The target was the flagellar export protein FliJ from Teredinibacter.

Target sequence: MAAKRSKRMDIVIELARRKQDSAALELRDQQKILQASQQRWHELKEYYQHYESAFAGNNSKIRASQLGQSRTFLQQMSQAIEGQGLVVQQAEKQLLQAQAEWQKCYLKQQSLIDLQQRYVEEEGAMLERKEQAQIEEWVAQRNGHIGPN

Starting nanobody: QVQLVESGGGSVQAGGSLRLSCAASGQTSRLFAMGWFRQAPGKEREGVAALVIRFGLTYYADSVKGRFTVSLDNAKNTVYLQMNSLKPEDTALYYCAATEKRIFKGLEPENYDYWGQGTQVTVSA

Co-folded model of the target and the binder:
Amino acid sequence: MAAKRSKRMDIVIELARRKQDSAALELRDQQKILQASQQRWHELKEYYQHYESAFAGNNSKIRASQLGQSRTFLQQMSQAIEGQGLVVQQAEKQLLQAQAEWQKCYLKQQSLIDLQQRYVEEEGAMLERKEQAQIEEWVAQRNGHIGPN
Amino acid sequence: QVQLVESGGGSVQAGGSLRLSCAASGQTSRLFAMGWFRQAPGKEREGVAALVIRFGLTYYADSVKGRFTVSLDNAKNTVYLQMNSLKPEDTALYYCAATEKRIFKGLEPENYDYWGQGTQVTVSA
């Protein structure tokens, strides 16, 4: 016996649910990656500020070679800050892509669930009509036996 | 607790090259910086090169700039010191060091908490 249409949809809905779960995990992973990259960017900027403050507060015996070394290190940090900013931008892009994929999977799953529910309602209405018709036929047969002569 | 194991020392002729390795093990996730120090007979320990692990920022002694390069392999928790154009003056016992402290003077030995046992580098004329 072939399964009802609504029952056959169980497999398709389960596949959609697994795709939704996978997309949700990827979205969570991309959120964590962005958060970590933003934290690194913040920490590097904070480190820059603290280094700059420490250097500025100790000016009394700065030799030319120490001033040059300090500027070189600040230049390294500035370049690292800029580079980390680009890493954050890439992570934002990846998060948006993961968000879009998650939304697509969510809407697909919902549409399949809605369709299955309509099939269940149709199947139930069809069964009720069939049962009512059987009752009416049984009643008509009894009335025909009682008929005139 | 962090353990540091150096390797790669040896003898080489002036002008030659060596690469030192320092593998870190234990509770390494909190390390802020790793550095290379050296001590020649009759001299005080001096900073050679250092690396701020999280940001990849580097520090070099003036005497080694352009000749030595410090680098990090994050996957292996290993810091390298590539030493090129070696001079007899580079002869020393080379130490790896690491710290969890947020430091700004990477070549000062007092800033480092963990030390390796050292590896000898000898450069003959």
């Amino acid at each position: 016996m072939a399964a009802k249409r609504s029952k056959r949809m169980d497999i398709v809905i389960e596949l959609a649910r697994r795709k939704q779960d996978s997309a949700a995990l990827e979205l969570r992973d991309q959120q964590k990656i962005l958060q970590a990259s933003q934290q690194r960017w913040h920490e590097l900027k904070e480190y820059y500020q603290h280094y700059e403050s420490a250097f500025a507060g100790n000016n009394s015996k700065i030799r030319a070679s120490q001033l040059g070394q300090s500027r070189t290190f600040l230049q390294q940090m500035s370049q690292a800050i800029e580079g980390q900013g680009l890493v954050v931008q890439q992570a934002e892009k990846q998060l948006l892509q993961a968000q879009a994929e998650w939304q697509k999977c969510y809407l697909k799953q919902q549409s399949l669930i809605d369709l299955q529910q309509r099939y269940v309602e149709e199947e139930g209405a069809m069964l009720e009509r069939k049962e009512q018709a059987q009752i009416e036929e049984w009643v008509a047969q009894r009335n025909g036996h009682i008929g005139p002569n | 607790q962090v353990q540091l194991v150096e390797s790669g020392g040896g003898s080489v002729q002036a002008g030659g090259s060596l690469r030192l390795s320092c593998a870190a093990s234990g509770q390494t996730s909190r390390l802020f910086a790793m550095g290379w120090f050296r001590q020649a007979p009759g001299k005080e320990r001096e900073g050679v090169a250092a690396l701020v692990i999280r940001f990849g920022l580097t520090y070099y002694a003036d005497s080694v700039k352009g000749r030595f390069t410090v680098s990090l392999d994050n996957a292996k928790n290993t810091v390298y010191l590539q030493m090129n154009s070696l001079k007899p003056e580079d002869t020393a016992l080379y130490y790896c060091a690491a710290t969890e402290k947020r430091i700004f003077k990477g070549l000062e030995p007092e800033n480092y908490d963990y030390w390796g046992q050292g590896t000898q580098v000898t450069v003959s004329a």

All structures and outcomes here were computed rather than measured, and real binding may differ.

With tryptophan in place of Phe55 and tyrosine in place of Phe104, the nanobody was predicted to be a far inferior binder. Its Phe55 had rested against the target's Glu43, Leu44 and Tyr47, and its Phe104 against Tyr47, His50 and Tyr51. The mutant could not be placed reliably on FliJ, and this pair alone did not show which enlarged ring was responsible. The starting sequence remained the working design.

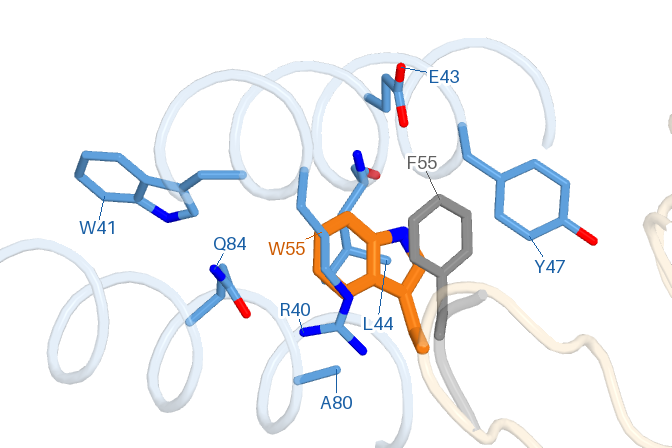
Tryptophan (orange) in place of Phe55 (gray), overlaid on the earlier pose, with target residues including Glu43, Leu44 and Tyr47 in blue. Only one of the repeated predictions is pictured each time, with dashes for its possible hydrogen bonds; the description keeps to bonds found in a majority of the models.

Tyrosine in place of Phe104, on its own, likely disfavored complex formation strongly. One added hydroxyl was enough to leave the binder without a credible pose. The site formed by target Tyr47, His50 and Tyr51 may lack the room or the hydrogen-bond partner that a buried hydroxyl needs.

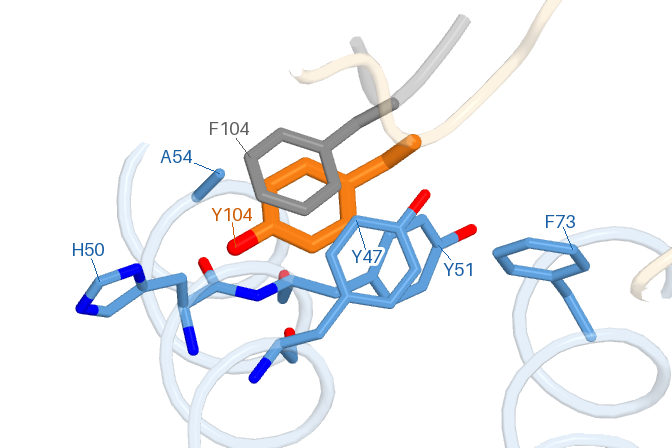
Tyrosine in place of Phe104, overlaid on the earlier pose beside target Tyr47, His50 and Tyr51.

With arginine in place of Tyr59 and leucine in place of Gly106, the modelled association seemed to improve. Arg59 kept the contact with target Phe73, and Leu106 joined it there, where glycine had made no steady contact. Better burial of that ring plausibly outweighed the loss of the salt bridge from binder Arg102 to target Glu46, although neither mutation was tested alone. Both entered the working design.

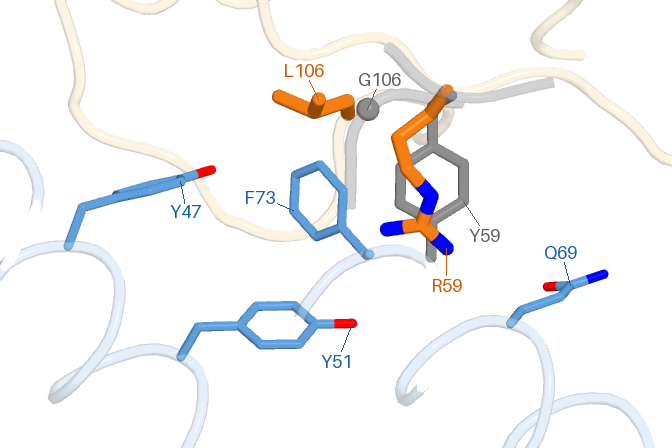
Arginine in place of Tyr59 and leucine in place of Gly106, near target Gln69 and Phe73.

Arginine in place of Leu57 was expected to make a much poorer binder and was dropped. The leucine had nestled among target Tyr47, Phe73, Gln76 and Met77, and no dependable complex emerged with arginine. A long, charged side chain probably paid too much to shed its water in this largely nonpolar patch.

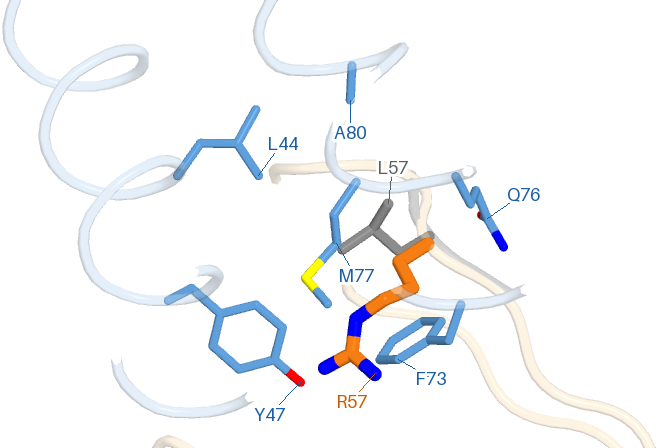
Arginine in place of Leu57, overlaid on the earlier pose among target Tyr47, Phe73, Gln76 and Met77.

Glycine in place of Phe32, together with tyrosine in place of Phe55, likely hindered complex formation severely, and neither was kept. Both original rings had leaned on target Tyr47, whereas the mutant's position was uncertain. Either removing one ring or adding a hydroxyl to the other could have spoiled that packing.

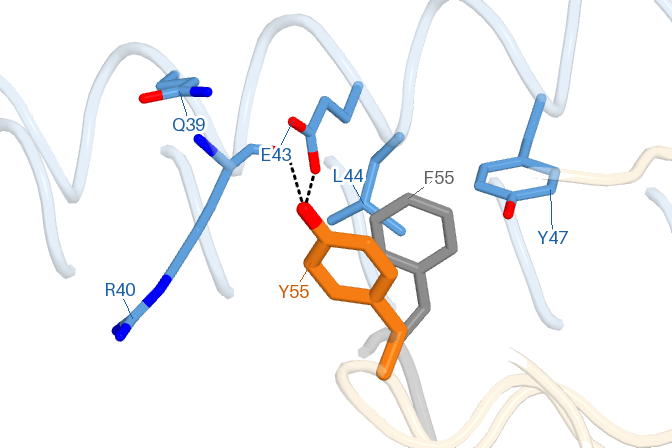
Tyrosine in place of the binder's Phe55, with target Arg40, Glu43, Leu44 and Tyr47.

With lysine in place of Leu57 and isoleucine in place of Arg59, the predicted association deteriorated sharply, and the pair was discarded. Both original residues had touched target Phe73, and the mutant found no convincing placement. The result echoed the earlier positive charge at position 57, though the isoleucine may have contributed.

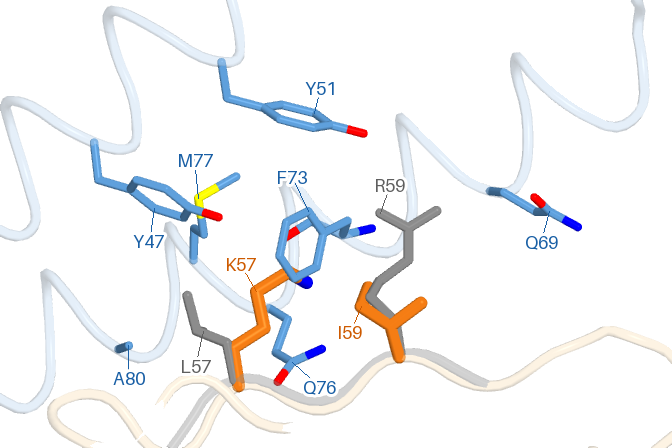
Lysine in place of Leu57 and isoleucine in place of Arg59, overlaid on the earlier pose near target Gln69, Phe73 and Met77.

A mutant with tyrosine in place of both Arg54 and Ile103 was computed to be far inferior to the working design. Arg54 had formed a salt bridge with target Glu43 and held target Arg40 through packing and a backbone hydrogen bond. The backbone of Ile103 had bonded to target Tyr47. With no trustworthy new pose, the cost of losing the charge could not be separated from that of adding bulky rings.

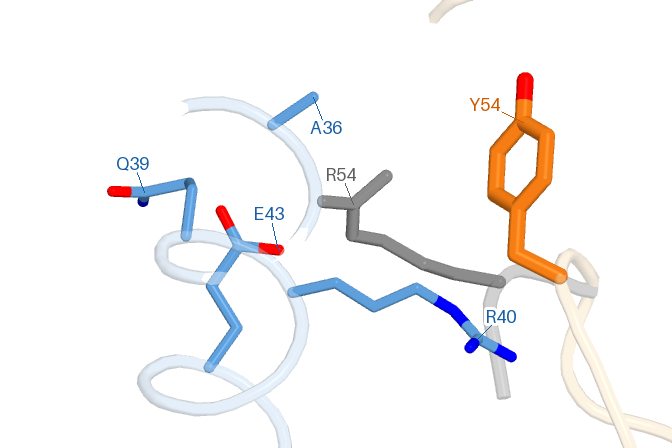
Tyrosine in place of Arg54, overlaid on the earlier pose beside target Arg40 and Glu43.

Tryptophan in place of Arg54 and valine in place of Phe55 likely disfavored complex formation heavily, so the working design stood. The binder adopted a different pose, with Trp54 against target Trp102 and Val55 against target Leu27, Leu95 and Gln99. Giving up both the salt bridge and the neighboring ring may have released the loop from its site around target Glu43.

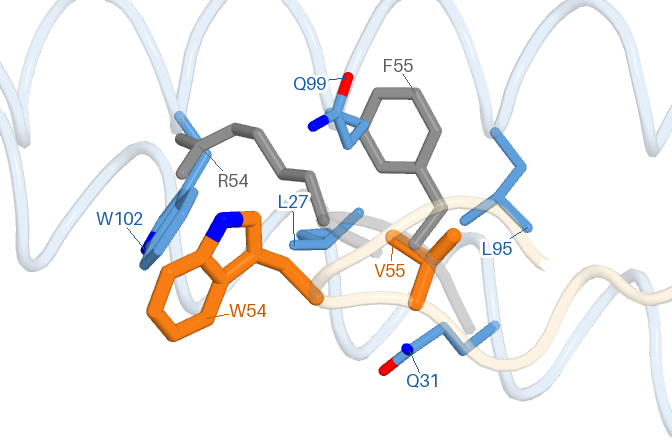
Tryptophan in place of Arg54 and valine in place of Phe55, with the old binder overlaid on the new pose near target Leu27, Leu95, Gln99 and Trp102.

With alanine in place of Leu57 and asparagine in place of Thr58, the computed association weakened greatly, and both were set aside. No reliable pose remained. Thr58 had bonded to target Gln76 through its backbone, which asparagine could in principle also do, so the gap left by alanine beside target Phe73 and Met77 was the likelier, though unproven, cause.

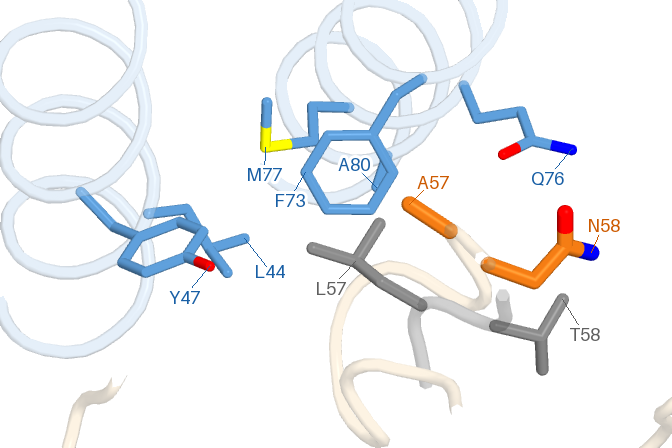
Alanine in place of Leu57 and asparagine in place of Thr58, near target Phe73, Gln76 and Met77.

With tryptophan alone in place of Phe55, the nanobody was predicted to be a superior binder. The indole kept the packing against target Glu43, Leu44 and Tyr47 and added a hydrogen bond to the backbone of target Arg40, which a phenyl ring cannot donate. That gain apparently outweighed a closer approach between the like charges of binder Arg54 and target Arg40. Trp55 joined the working design. In the first mutant, any benefit had probably been masked by Tyr104.

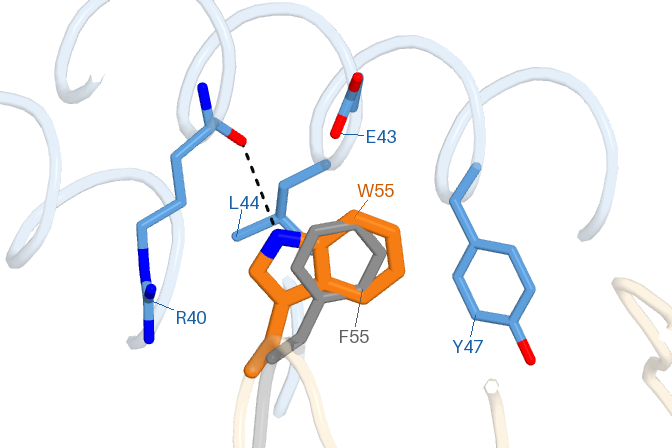
Tryptophan in place of the binder's Phe55, with target Arg40, Glu43, Leu44 and Tyr47.

Isoleucine in place of both Phe32 and Val52 likely worked strongly against complex formation and was not retained. Phe32 had lain against target Tyr47, which Val52 only grazed, and the mutant had no well-defined pose. Like the earlier glycine mutant, it suggested a need for the ring at position 32, but neither isolated that change.

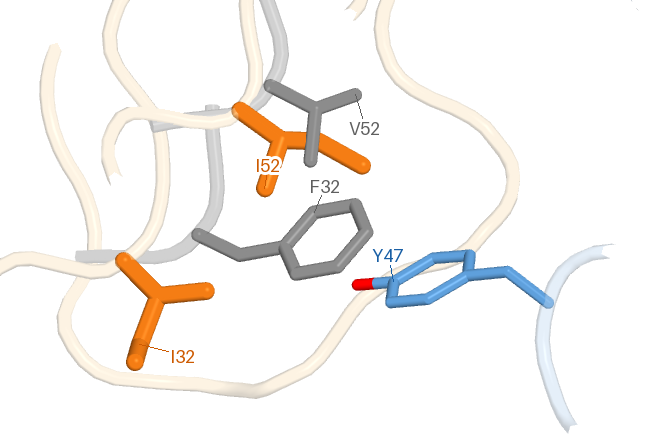
Isoleucine in place of both Phe32 and Val52, beside target Tyr47.

With glycine in place of Leu107, the modelled association seemed to hold. The leucine had made no steady contact, and glycine only brushed target Ser65 and Leu67. Binder Arg59 gained packing against target Leu67 and hydrogen bonds to the backbones of Leu67 and Gly68, while binder Leu57 and Asp62 lost their respective contacts with target Tyr47 and Gln69. These changes may have cancelled out, and the working design kept Leu107.

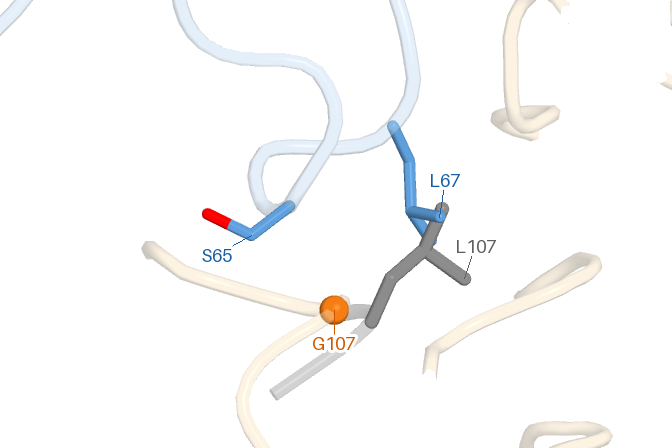
Glycine in place of Leu107, near target Ser65 and Leu67.

Isoleucine in place of Leu57 and lysine in place of Arg102 gave a far inferior predicted binder, and neither was adopted. Ile57 still met target Phe73, Gln76 and Met77 but no longer Tyr47, and Lys102 lost the arginine's faint contact with target Glu43. Binder Thr58 and Arg59 even gained hydrogen bonds to target Gln76 and Gln69, respectively. The contacts did not explain so large a decline.

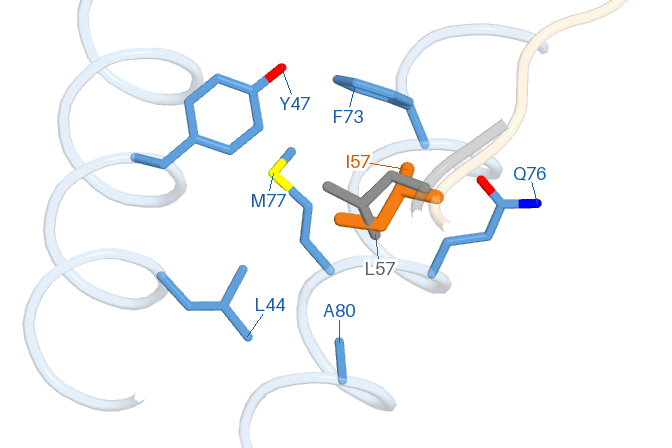
Isoleucine in place of Leu57, among target Tyr47, Phe73, Gln76 and Met77.

Leucine in place of Arg59 and aspartate in place of Lys105 likely favored complex formation. Leu59 covered target Gln69 as well as Phe73. Where lysine had lacked a steady partner, Asp105 lay against the target's Phe55 and hydrogen-bonded to its Gln66. Binder Trp55 also settled against target Arg40, although Leu57 lost touch with target Tyr47 and Asp62 its bond to target Gln69. The broader coverage may explain the gain, which could not be assigned to either mutation alone. Both were carried forward.

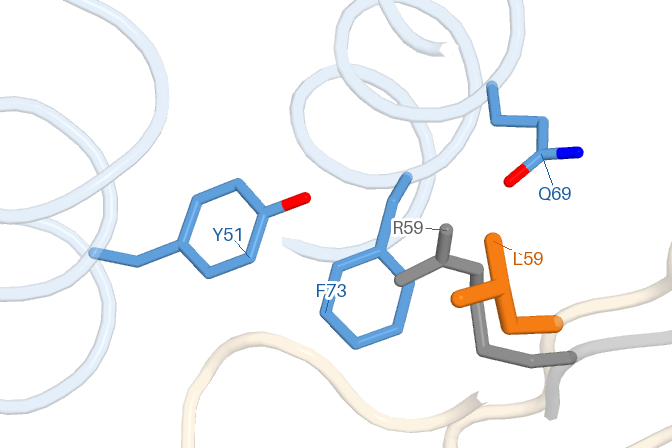
Leucine in place of Arg59, with target Tyr51, Gln69 and Phe73.

With valine in place of Arg54 and histidine in place of Gly56, the predicted association fell far below that of the working design. Val54 still touched target Arg40 but lost the backbone hydrogen bond to it and the salt bridge to target Glu43. His56, like glycine, scarcely reached target Gln76. Binder Phe104 and Asp105 also parted from target Phe55. New bonds from binder Arg102 to target Glu43 and Glu46 apparently could not compensate.

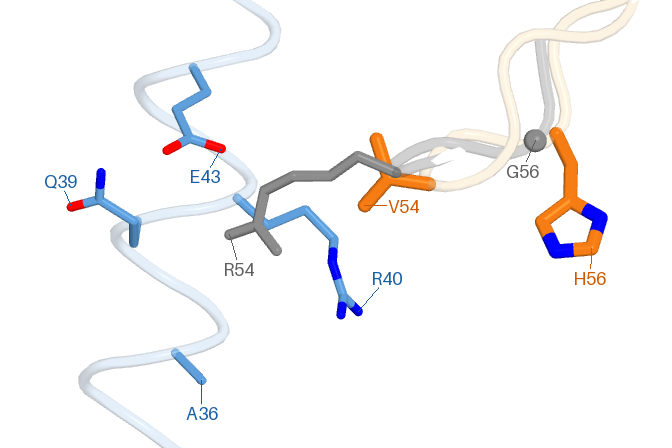
Valine in place of Arg54 and histidine in place of Gly56, with target Gln39, Arg40 and Glu43.

With phenylalanine in place of Leu57 and leucine in place of Phe104, the mutant was expected to be an inferior binder and was not kept. Phe57 additionally reached target Leu44 and Ala80, and the backbone of binder Tyr60 bonded to target Gln69. However, Leu104 fell short of target Phe55, and binder Arg54 and Trp55 lost contacts with target Arg40. The larger residue at 57 may have displaced its loop while the smaller one at 104 underfilled its site.

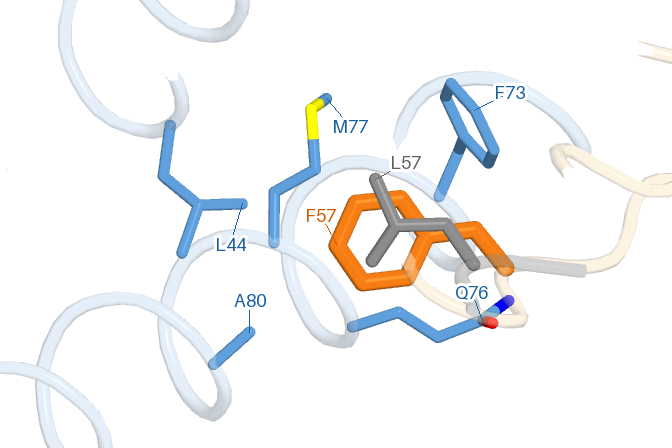
Phenylalanine in place of Leu57, among target Leu44, Phe73, Gln76, Met77 and Ala80.

Leucine in place of Val52 and glycine in place of Leu107 likely disfavored complex formation, leaving the working design unchanged. Leu52 pressed against target Tyr47 and Phe73, which valine had only skimmed, and Gly107 traded a light touch on target Gln69 for others on Ser65 and Leu67. The pose shifted: binder Arg102 bonded to target Glu46 and His50, but Phe104 and Asp105 left target Phe55, and Asp105 lost its bond to target Gln66. Since Gly107 had been neutral in an earlier background, the added bulk at 52 was the more probable cause.

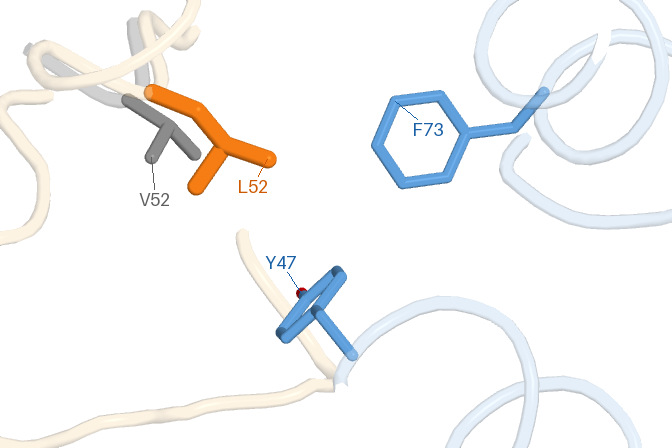
Leucine in place of Val52, beside target Tyr47 and Phe73.

The best design combined Trp55, Leu59, Asp105 and Leu106. It was predicted to bind far better than the starting nanobody, with moderate confidence in the modelled interface.

Final sequence: QVQLVESGGGSVQAGGSLRLSCAASGQTSRLFAMGWFRQAPGKEREGVAALVIRWGLTLYADSVKGRFTVSLDNAKNTVYLQMNSLKPEDTALYYCAATEKRIFDLLEPENYDYWGQGTQVTVSA

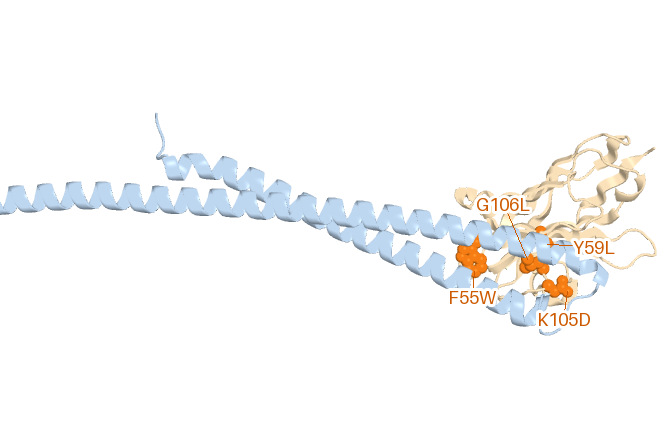
The final complex, with FliJ in pale blue, the nanobody in pale orange and the side chains that differ from the start as orange spheres.

The predictions favored a binder that covered the helical surface around FliJ's Tyr47 and Phe73 with closely fitting nonpolar side chains. Leucines at binder positions 57, 59 and 106 surrounded target Phe73. Binder Phe32 and Arg102 lay against target Tyr47, and Phe104 spanned target Tyr47, His50, Tyr51 and Phe55. Position 55 did best with tryptophan, which supplied both packing and a hydrogen bond and was the only improvement isolated in a single mutant. The favored polar links ran from binder Arg54 to target Glu43, from Asp105 to target Gln66, and from the backbones of Thr58 and Ile103 to target Gln76 and Tyr47.

The clearest things to avoid were tyrosine at 104 and arginine at 57. Paired mutants also argued, less directly, against other replacements for Leu57, against giving up Phe32 or Arg54, and against enlarging Val52. Added contacts did not bring better predicted binding when the binder also loosened its hold on target Arg40 or Phe55.